User: What chemical problem does this site on the DUF4468 domain-containing protein from Dyadobacter pose for a 77-residue minibinder?

Target: MSKSILIVVLACMISSAHAHSNLKPAMNSKIAYTETVDCGSVSLIDIFRRARLWVSKSAPDSKTLVDDKETGDLVTQGQITITIPRSESSAGGVYKFAYVLSVECANRKYRASLANVEYQESAGRGVPLEIFSQKTENKVAAAELDGKLKALLADLQTNVKDYKPF

Starting binder: MTLEDLNNELQRVYDSGDDGRSSLKDAFRELKAILREYREEFGDESADQIEDIYQSYMFRLLARRLREDEREEEEDQ

Reply: The site is mostly β-strand, with greasy and charged groups close together. The binder's second and third helices must cover the target's Leu65, Val66, Val75 and Val100 while accommodating its acidic Asp68, Asp73 and Glu104 and basic Lys63 and Arg111. All structures and effects here are computed, and none has been confirmed by experiment.

User: Taking the starting binder as the parent, what do K25V, L35A, A63G and D69M do?

Reply: This variant is predicted to bind worse. Binder Met69 rests against the target's Lys63 and Leu65 but cannot keep the salt bridge that Asp69 makes with Lys63. Val25 still meets target Asp68, and binder positions 35 and 63 have little or no contact. The lost bridge may matter, as may a helix loosened by glycine.

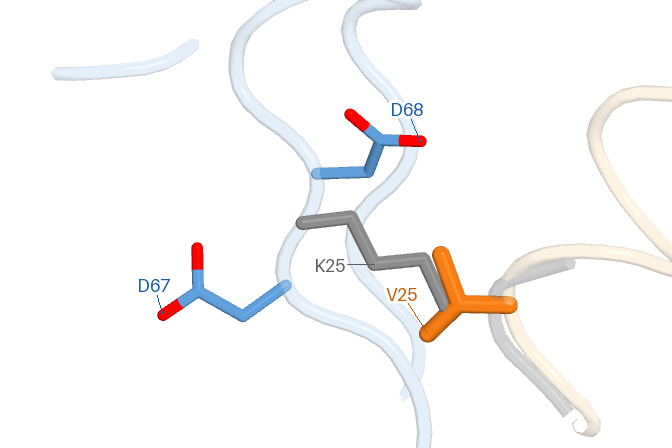
K25V beside target Asp67 and Asp68, with the old side chain gray, the new one orange and target residues blue. In every panel, a dashed line is a polar contact in that particular model; the text follows the consensus of the predictions, so the two can differ.

User: What about L24A with L66I?

Reply: The pair is expected to reduce affinity. Binder Leu24 lies against the target's Leu65 and Val66, which alanine hardly reaches. At binder position 66, isoleucine keeps target Gln77 but gives up Leu65 and Val100. Thinner hydrophobic cover is a likely cause.

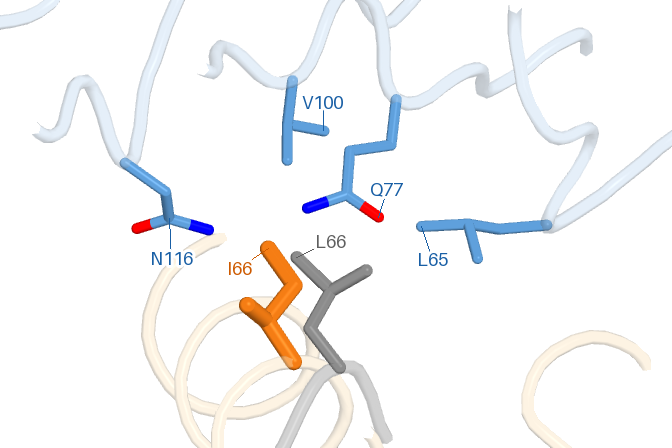
L66I with target Leu65, Gln77, Val100 and Asn116.

User: And L24Q with R29M?

Reply: Predicted binding is far worse, and no reliable pose emerges. Glutamine puts a polar group where binder Leu24 covers nonpolar surface, while methionine cannot replace Arg29's salt bridges to target Asp68 and Glu70. Either loss could be responsible.

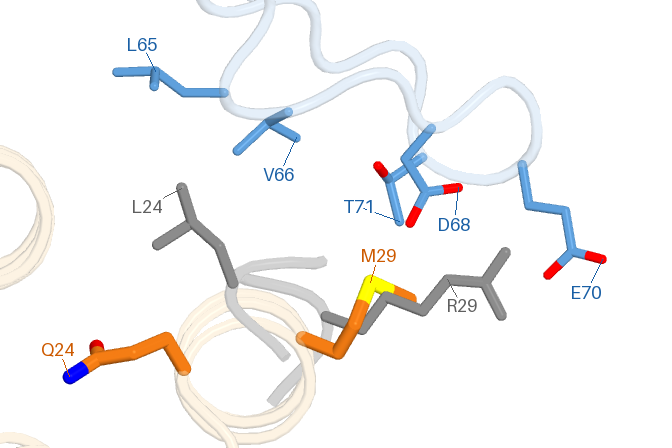
R29M and L24Q with target Leu65, Val66, Asp68, Glu70 and Thr71.

User: How does L24D with Q55D fare?

Reply: It is expected to reduce affinity sharply, leaving the placement uncertain. A carboxylate at binder position 24 would be costly to bury against target Leu65 and Val66. Aspartate may also be too short to replace Gln55, which leans on target Arg111 and hydrogen-bonds to Ser113.

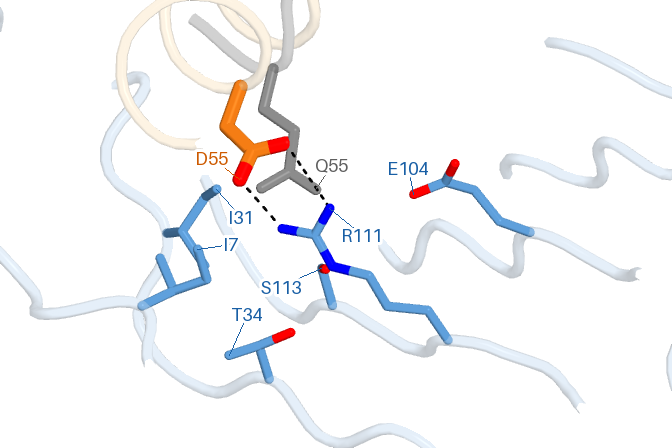
Q55D with target Ile31, Glu104, Arg111 and Ser113.

User: What happens with F28L and Y54N?

Reply: The variant is predicted to bind far worse, without a trustworthy pose. In the parent, binder Phe28 covers target Val66 and Val75, and Tyr54 hydrogen-bonds to target Glu104. The smaller replacements plausibly fall short of those partners.

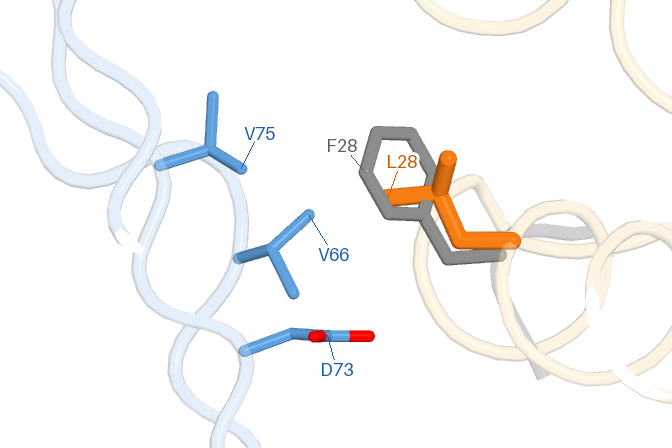
F28L with target Val66, Asp73 and Val75.

User: Suppose the changes are K32F and R67K.

Reply: A large drop in affinity is expected. Binder Phe32 touches target Asp73, Val75 and Glu104, but Lys32's salt bridges to the two acids are gone. The binder shifts, its Arg36 takes over those acids, and its Leu24 leaves target Leu65 and Val66. Lys67 has no stable partner. The substitute bridges apparently do not make up for the disruption.

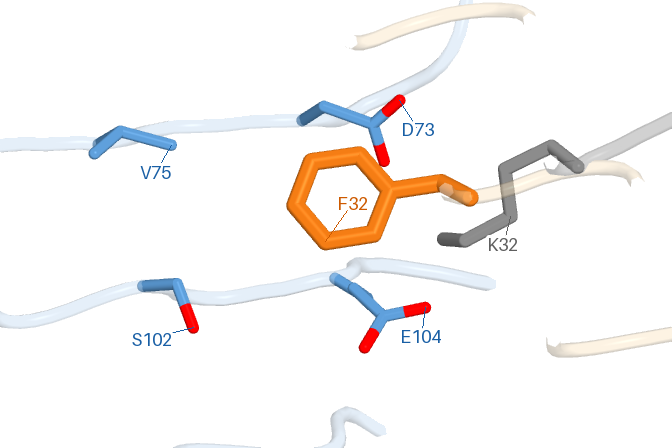
K32F with target Asp73, Val75, Ser102 and Glu104.

User: What do E51D and M58K do?

Reply: They are predicted to enhance affinity, and this variant becomes the parent. Binder Met58 only rests against target Glu104, whereas Lys58 forms a salt bridge with it and a hydrogen bond to Ser102. Asp51 keeps the bridge to target Arg111. As the pose adjusts, binder Lys32 releases Glu104 and Gln55 releases Ser113. Lysine's fit to this polar spot probably explains the gain, though it is not tested alone.

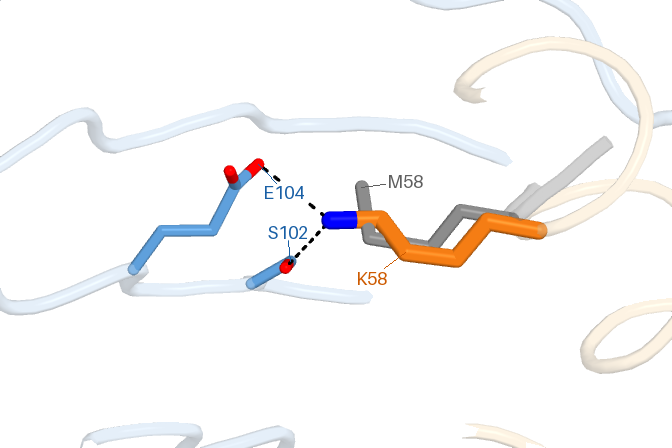
M58K with target Ser102 and Glu104.

User: From that parent, what about F28Y and L62I?

Reply: Predicted affinity is about the same, so neither is kept. Binder Tyr28 gains a hydrogen bond to target Asp73 but leaves Val75, while Ile62 adds target Val100 to its contact with Val75. Binder Gln55 slips off target Arg111, so gains and losses may cancel.

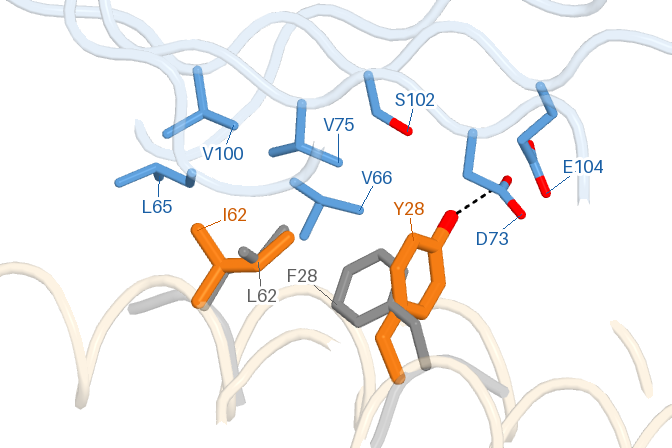
F28Y and L62I with target Val66, Asp73, Val75 and Val100.

User: And F28Y together with D51N, Q55E and L62M?

Reply: This combination is predicted to bind better and becomes the parent. Binder Met62 spreads across target Leu65, Val66, Val75 and Val100, where leucine reaches only Val75. Tyr28 and the unchanged Tyr54 both hydrogen-bond to target Glu104. Asn51 gives up the salt bridge to target Arg111, but Glu55 takes it over and bonds to Ser113, despite lying near the like-charged Glu104. Wider packing and rearranged polar contacts may both help; no single change can take the credit.

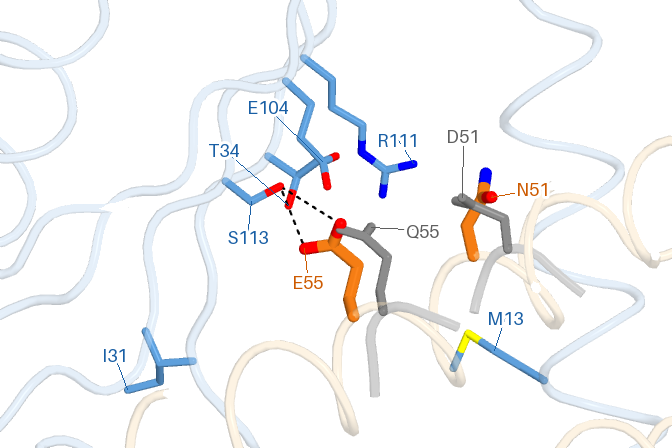
Q55E and D51N with target Glu104, Arg111 and Ser113.

User: How do L24I, E55L, M62W and L66R affect this parent?

Reply: They are expected to reduce affinity greatly. Binder Ile24 only grazes target Leu65, and Trp62 loses that residue. Leu55 abandons target Arg111 and Ser113. Arg66 swings away from target Leu65 to form a salt bridge with Glu118, which seems poor compensation for the lost packing and polar contacts.

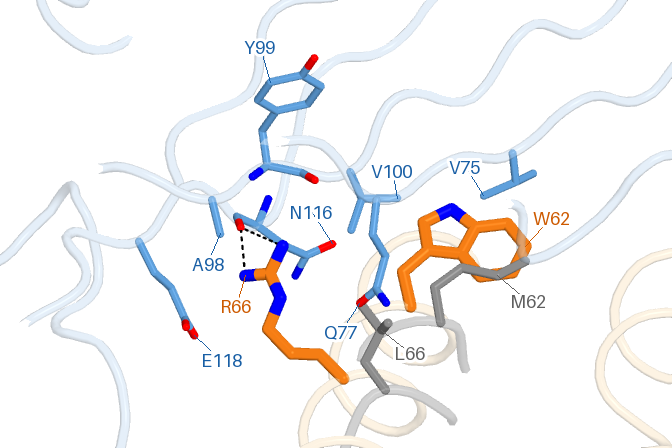
M62W and L66R with target Val75, Val100, Asn116 and Glu118.

User: What about Y54E, K58M, M62I and R67I?

Reply: The prediction is for far worse binding. Binder Tyr54 and Lys58 no longer bond to target Glu104, and Glu54 brings a negative charge near it, although it pairs with Arg111. Ile62 retains only target Val100, and Ile67 loses touch with target Arg125. Both the polar network and the hydrophobic cover erode, which probably accounts for the drop.

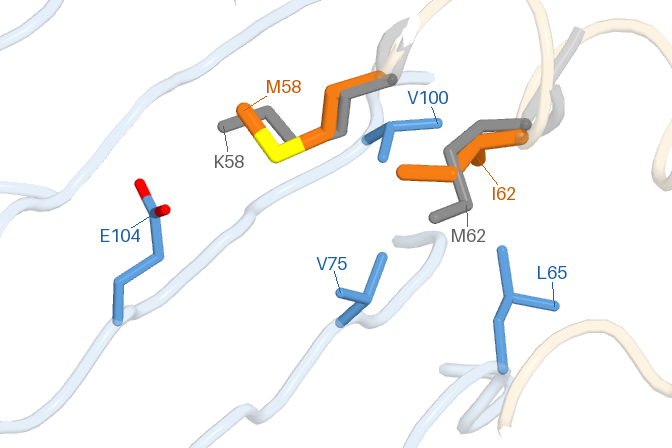
M62I and K58M with target Leu65, Val75, Val100 and Glu104, the old binder laid onto the new pose.

User: What is the effect of K25Q with L66I?

Reply: Expected affinity is essentially unchanged, and the parent stays. Binder Gln25 lies against target Asp68 as lysine does, so the charge seems dispensable. Ile66 loses target Lys63 but keeps Leu65 and Gln77. That tolerance hints that L24A caused the earlier loss with L66I, although the parent differs.

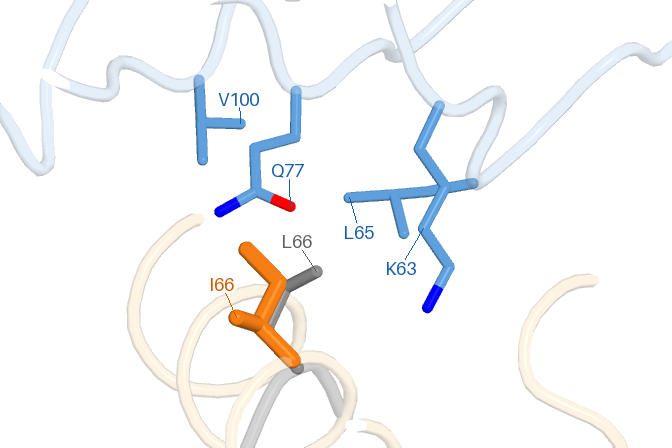
L66I with target Lys63, Leu65, Gln77 and Val100.

User: And Y28L with L66I?

Reply: This pair is predicted to bind worse. Binder Leu28 merely brushes target Val66, Asp73 and Val75, and cannot hydrogen-bond to Glu104. The pose moves, and binder Leu24 and Ile66 both lose target Leu65. Since this parent tolerates L66I alongside K25Q, losing the tyrosine is the likelier cause.

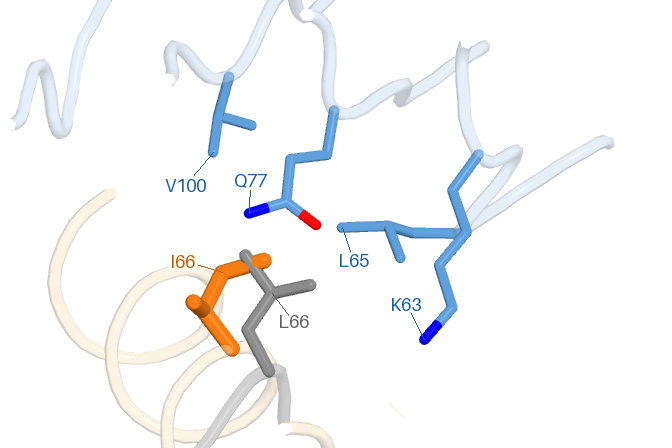
L66I shown against target Lys63, Leu65, Gln77 and Val100.

User: What do Q49A and S56Q do?

Reply: They leave predicted binding about level and are not carried forward. Binder position 49 has no lasting target contact with either side chain. Gln56 newly reaches target Pro25, outside the main site, with no evident benefit.

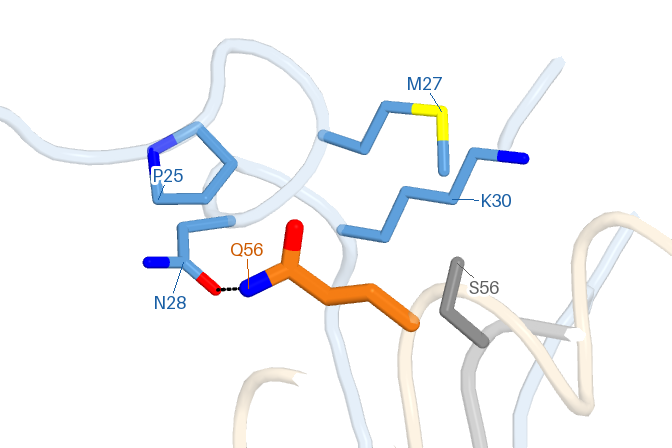
S56Q with target Pro25, Met27, Asn28 and Lys30.

User: How about N51D with E55L?

Reply: Affinity is expected to fall. Binder Asp51 regains a salt bridge to target Arg111, but Leu55 trades Arg111 and Ser113 for target Ile31. The binder moves, and its Tyr28 and Tyr54 lose their hydrogen bonds to target Glu104. Glu55 may therefore help hold the wider network in register.

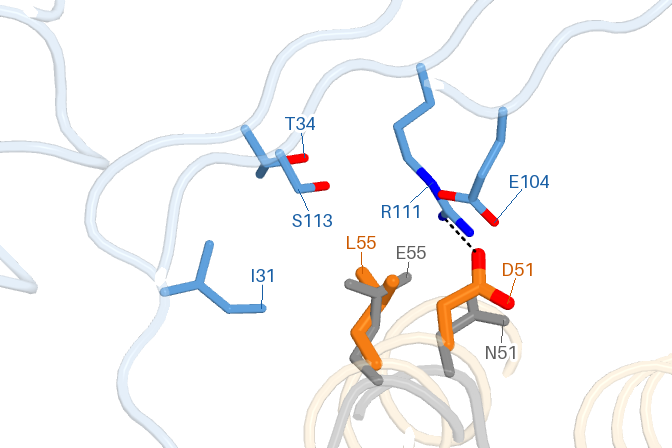
E55L and N51D with target Ile31, Glu104, Arg111 and Ser113.

User: What happens with Y28L, Y54F, F59H and L66I?

Reply: This variant is predicted to bind far worse. Binder Leu28 and Phe54 lack the hydroxyls that bond to target Glu104. His59 hydrogen-bonds to target Ser113 and keeps Ala115, but loses the phenylalanine's packing against Val100 and Leu114. Ile66 touches only target Val100. The damage is probably cumulative.

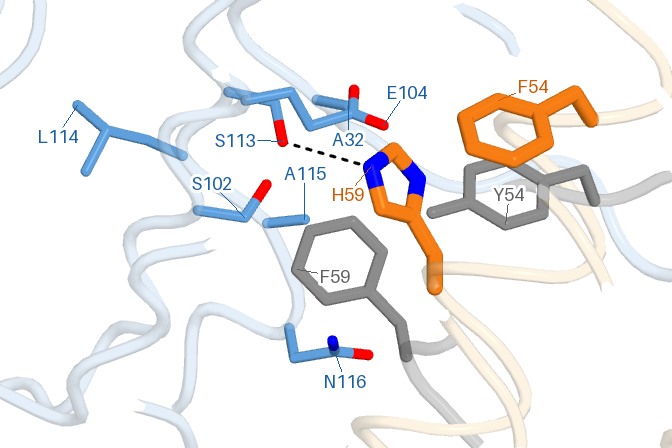
F59H and Y54F with target Glu104, Ser113, Leu114, Ala115 and Asn116.

User: And Y28F with D69E?

Reply: The two are expected to reduce affinity substantially. Binder Phe28 still covers target Asp73 and Val75 but loses the hydrogen bond to Glu104, while Glu69 preserves the bridge to target Lys63. In the shifted pose, binder Phe59 leaves target Val100 and Leu114. These contacts do not fully explain so large a drop, especially as earlier parents carry Phe28.

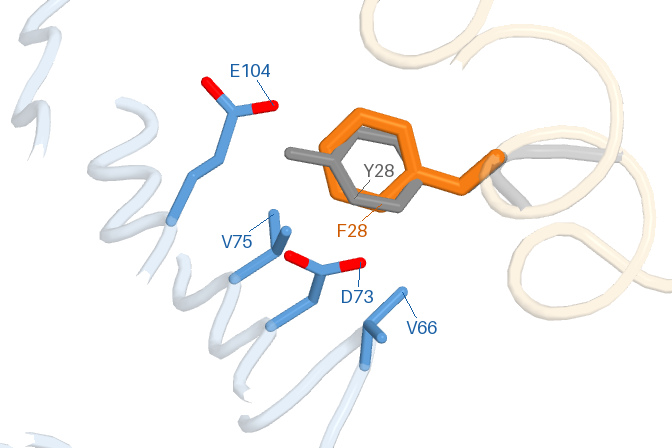
Y28F with target Val66, Asp73, Val75 and Glu104, the old binder laid onto the new pose.

User: What about N7S with L66I?

Reply: No real difference in affinity is predicted, and the parent is retained. Binder position 7, on the first helix, stays clear of the target. Ile66 again holds target Leu65 and Gln77, despite a shift in pose.

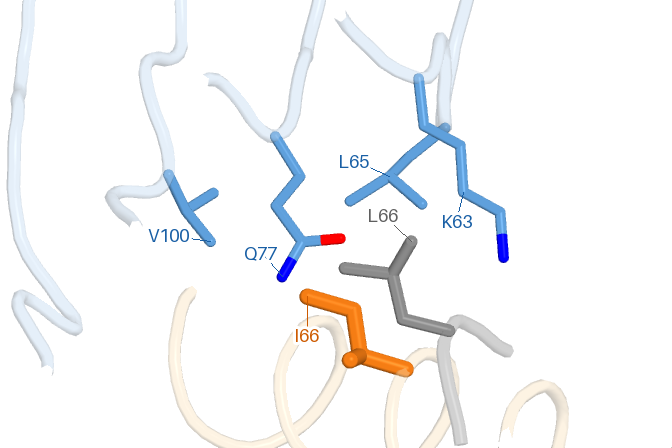
L66I near target Lys63, Leu65, Gln77 and Val100.

User: Which design comes out best overall?

Reply: It is the parent carrying F28Y, E51N, Q55E, M58K and L62M. It is predicted to bind far better than the starting binder, with a confidently modelled interface.

Final binder: MTLEDLNNELQRVYDSGDDGRSSLKDAYRELKAILREYREEFGDESADQINDIYESYKFRLMARRLREDEREEEEDQ

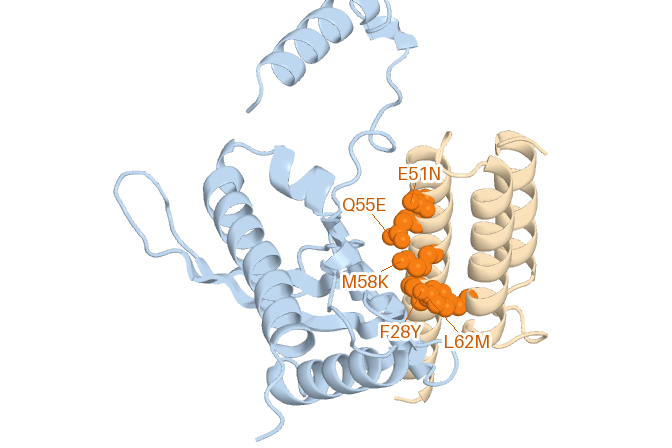
The final complex, with the target pale blue, the binder pale orange and the side chains that differ from the start as orange spheres.

User: What does this target want from a binder?

Reply: The predictions favor broad hydrophobic cover joined to matched polar groups, though the changes come in combinations, so individual roles are inferred. The cover comes from binder Leu24 on target Leu65 and Val66, a flexible Met62 spanning the greasy patch, and Phe59 over target Val100 and Ala115. Binder position 66 accepts leucine or isoleucine.

Target Glu104 is best served by hydrogen-bond donors and a positive charge, supplied by binder Tyr28, Tyr54 and Lys58. Binder Glu55 suits target Arg111 and Ser113, with Asn51 alongside. Around the edges, the favored design pairs binder Arg29 with target Asp68 and Glu70, Lys32 with Asp73, and Asp69 with Lys63.

The predictions argue against small or polar residues at binder position 24, leucine at 28 or 55, removing the hydroxyl at 54, and replacing those edge charges with hydrophobic groups. They also suggest that a new salt bridge is a poor trade when it costs established packing.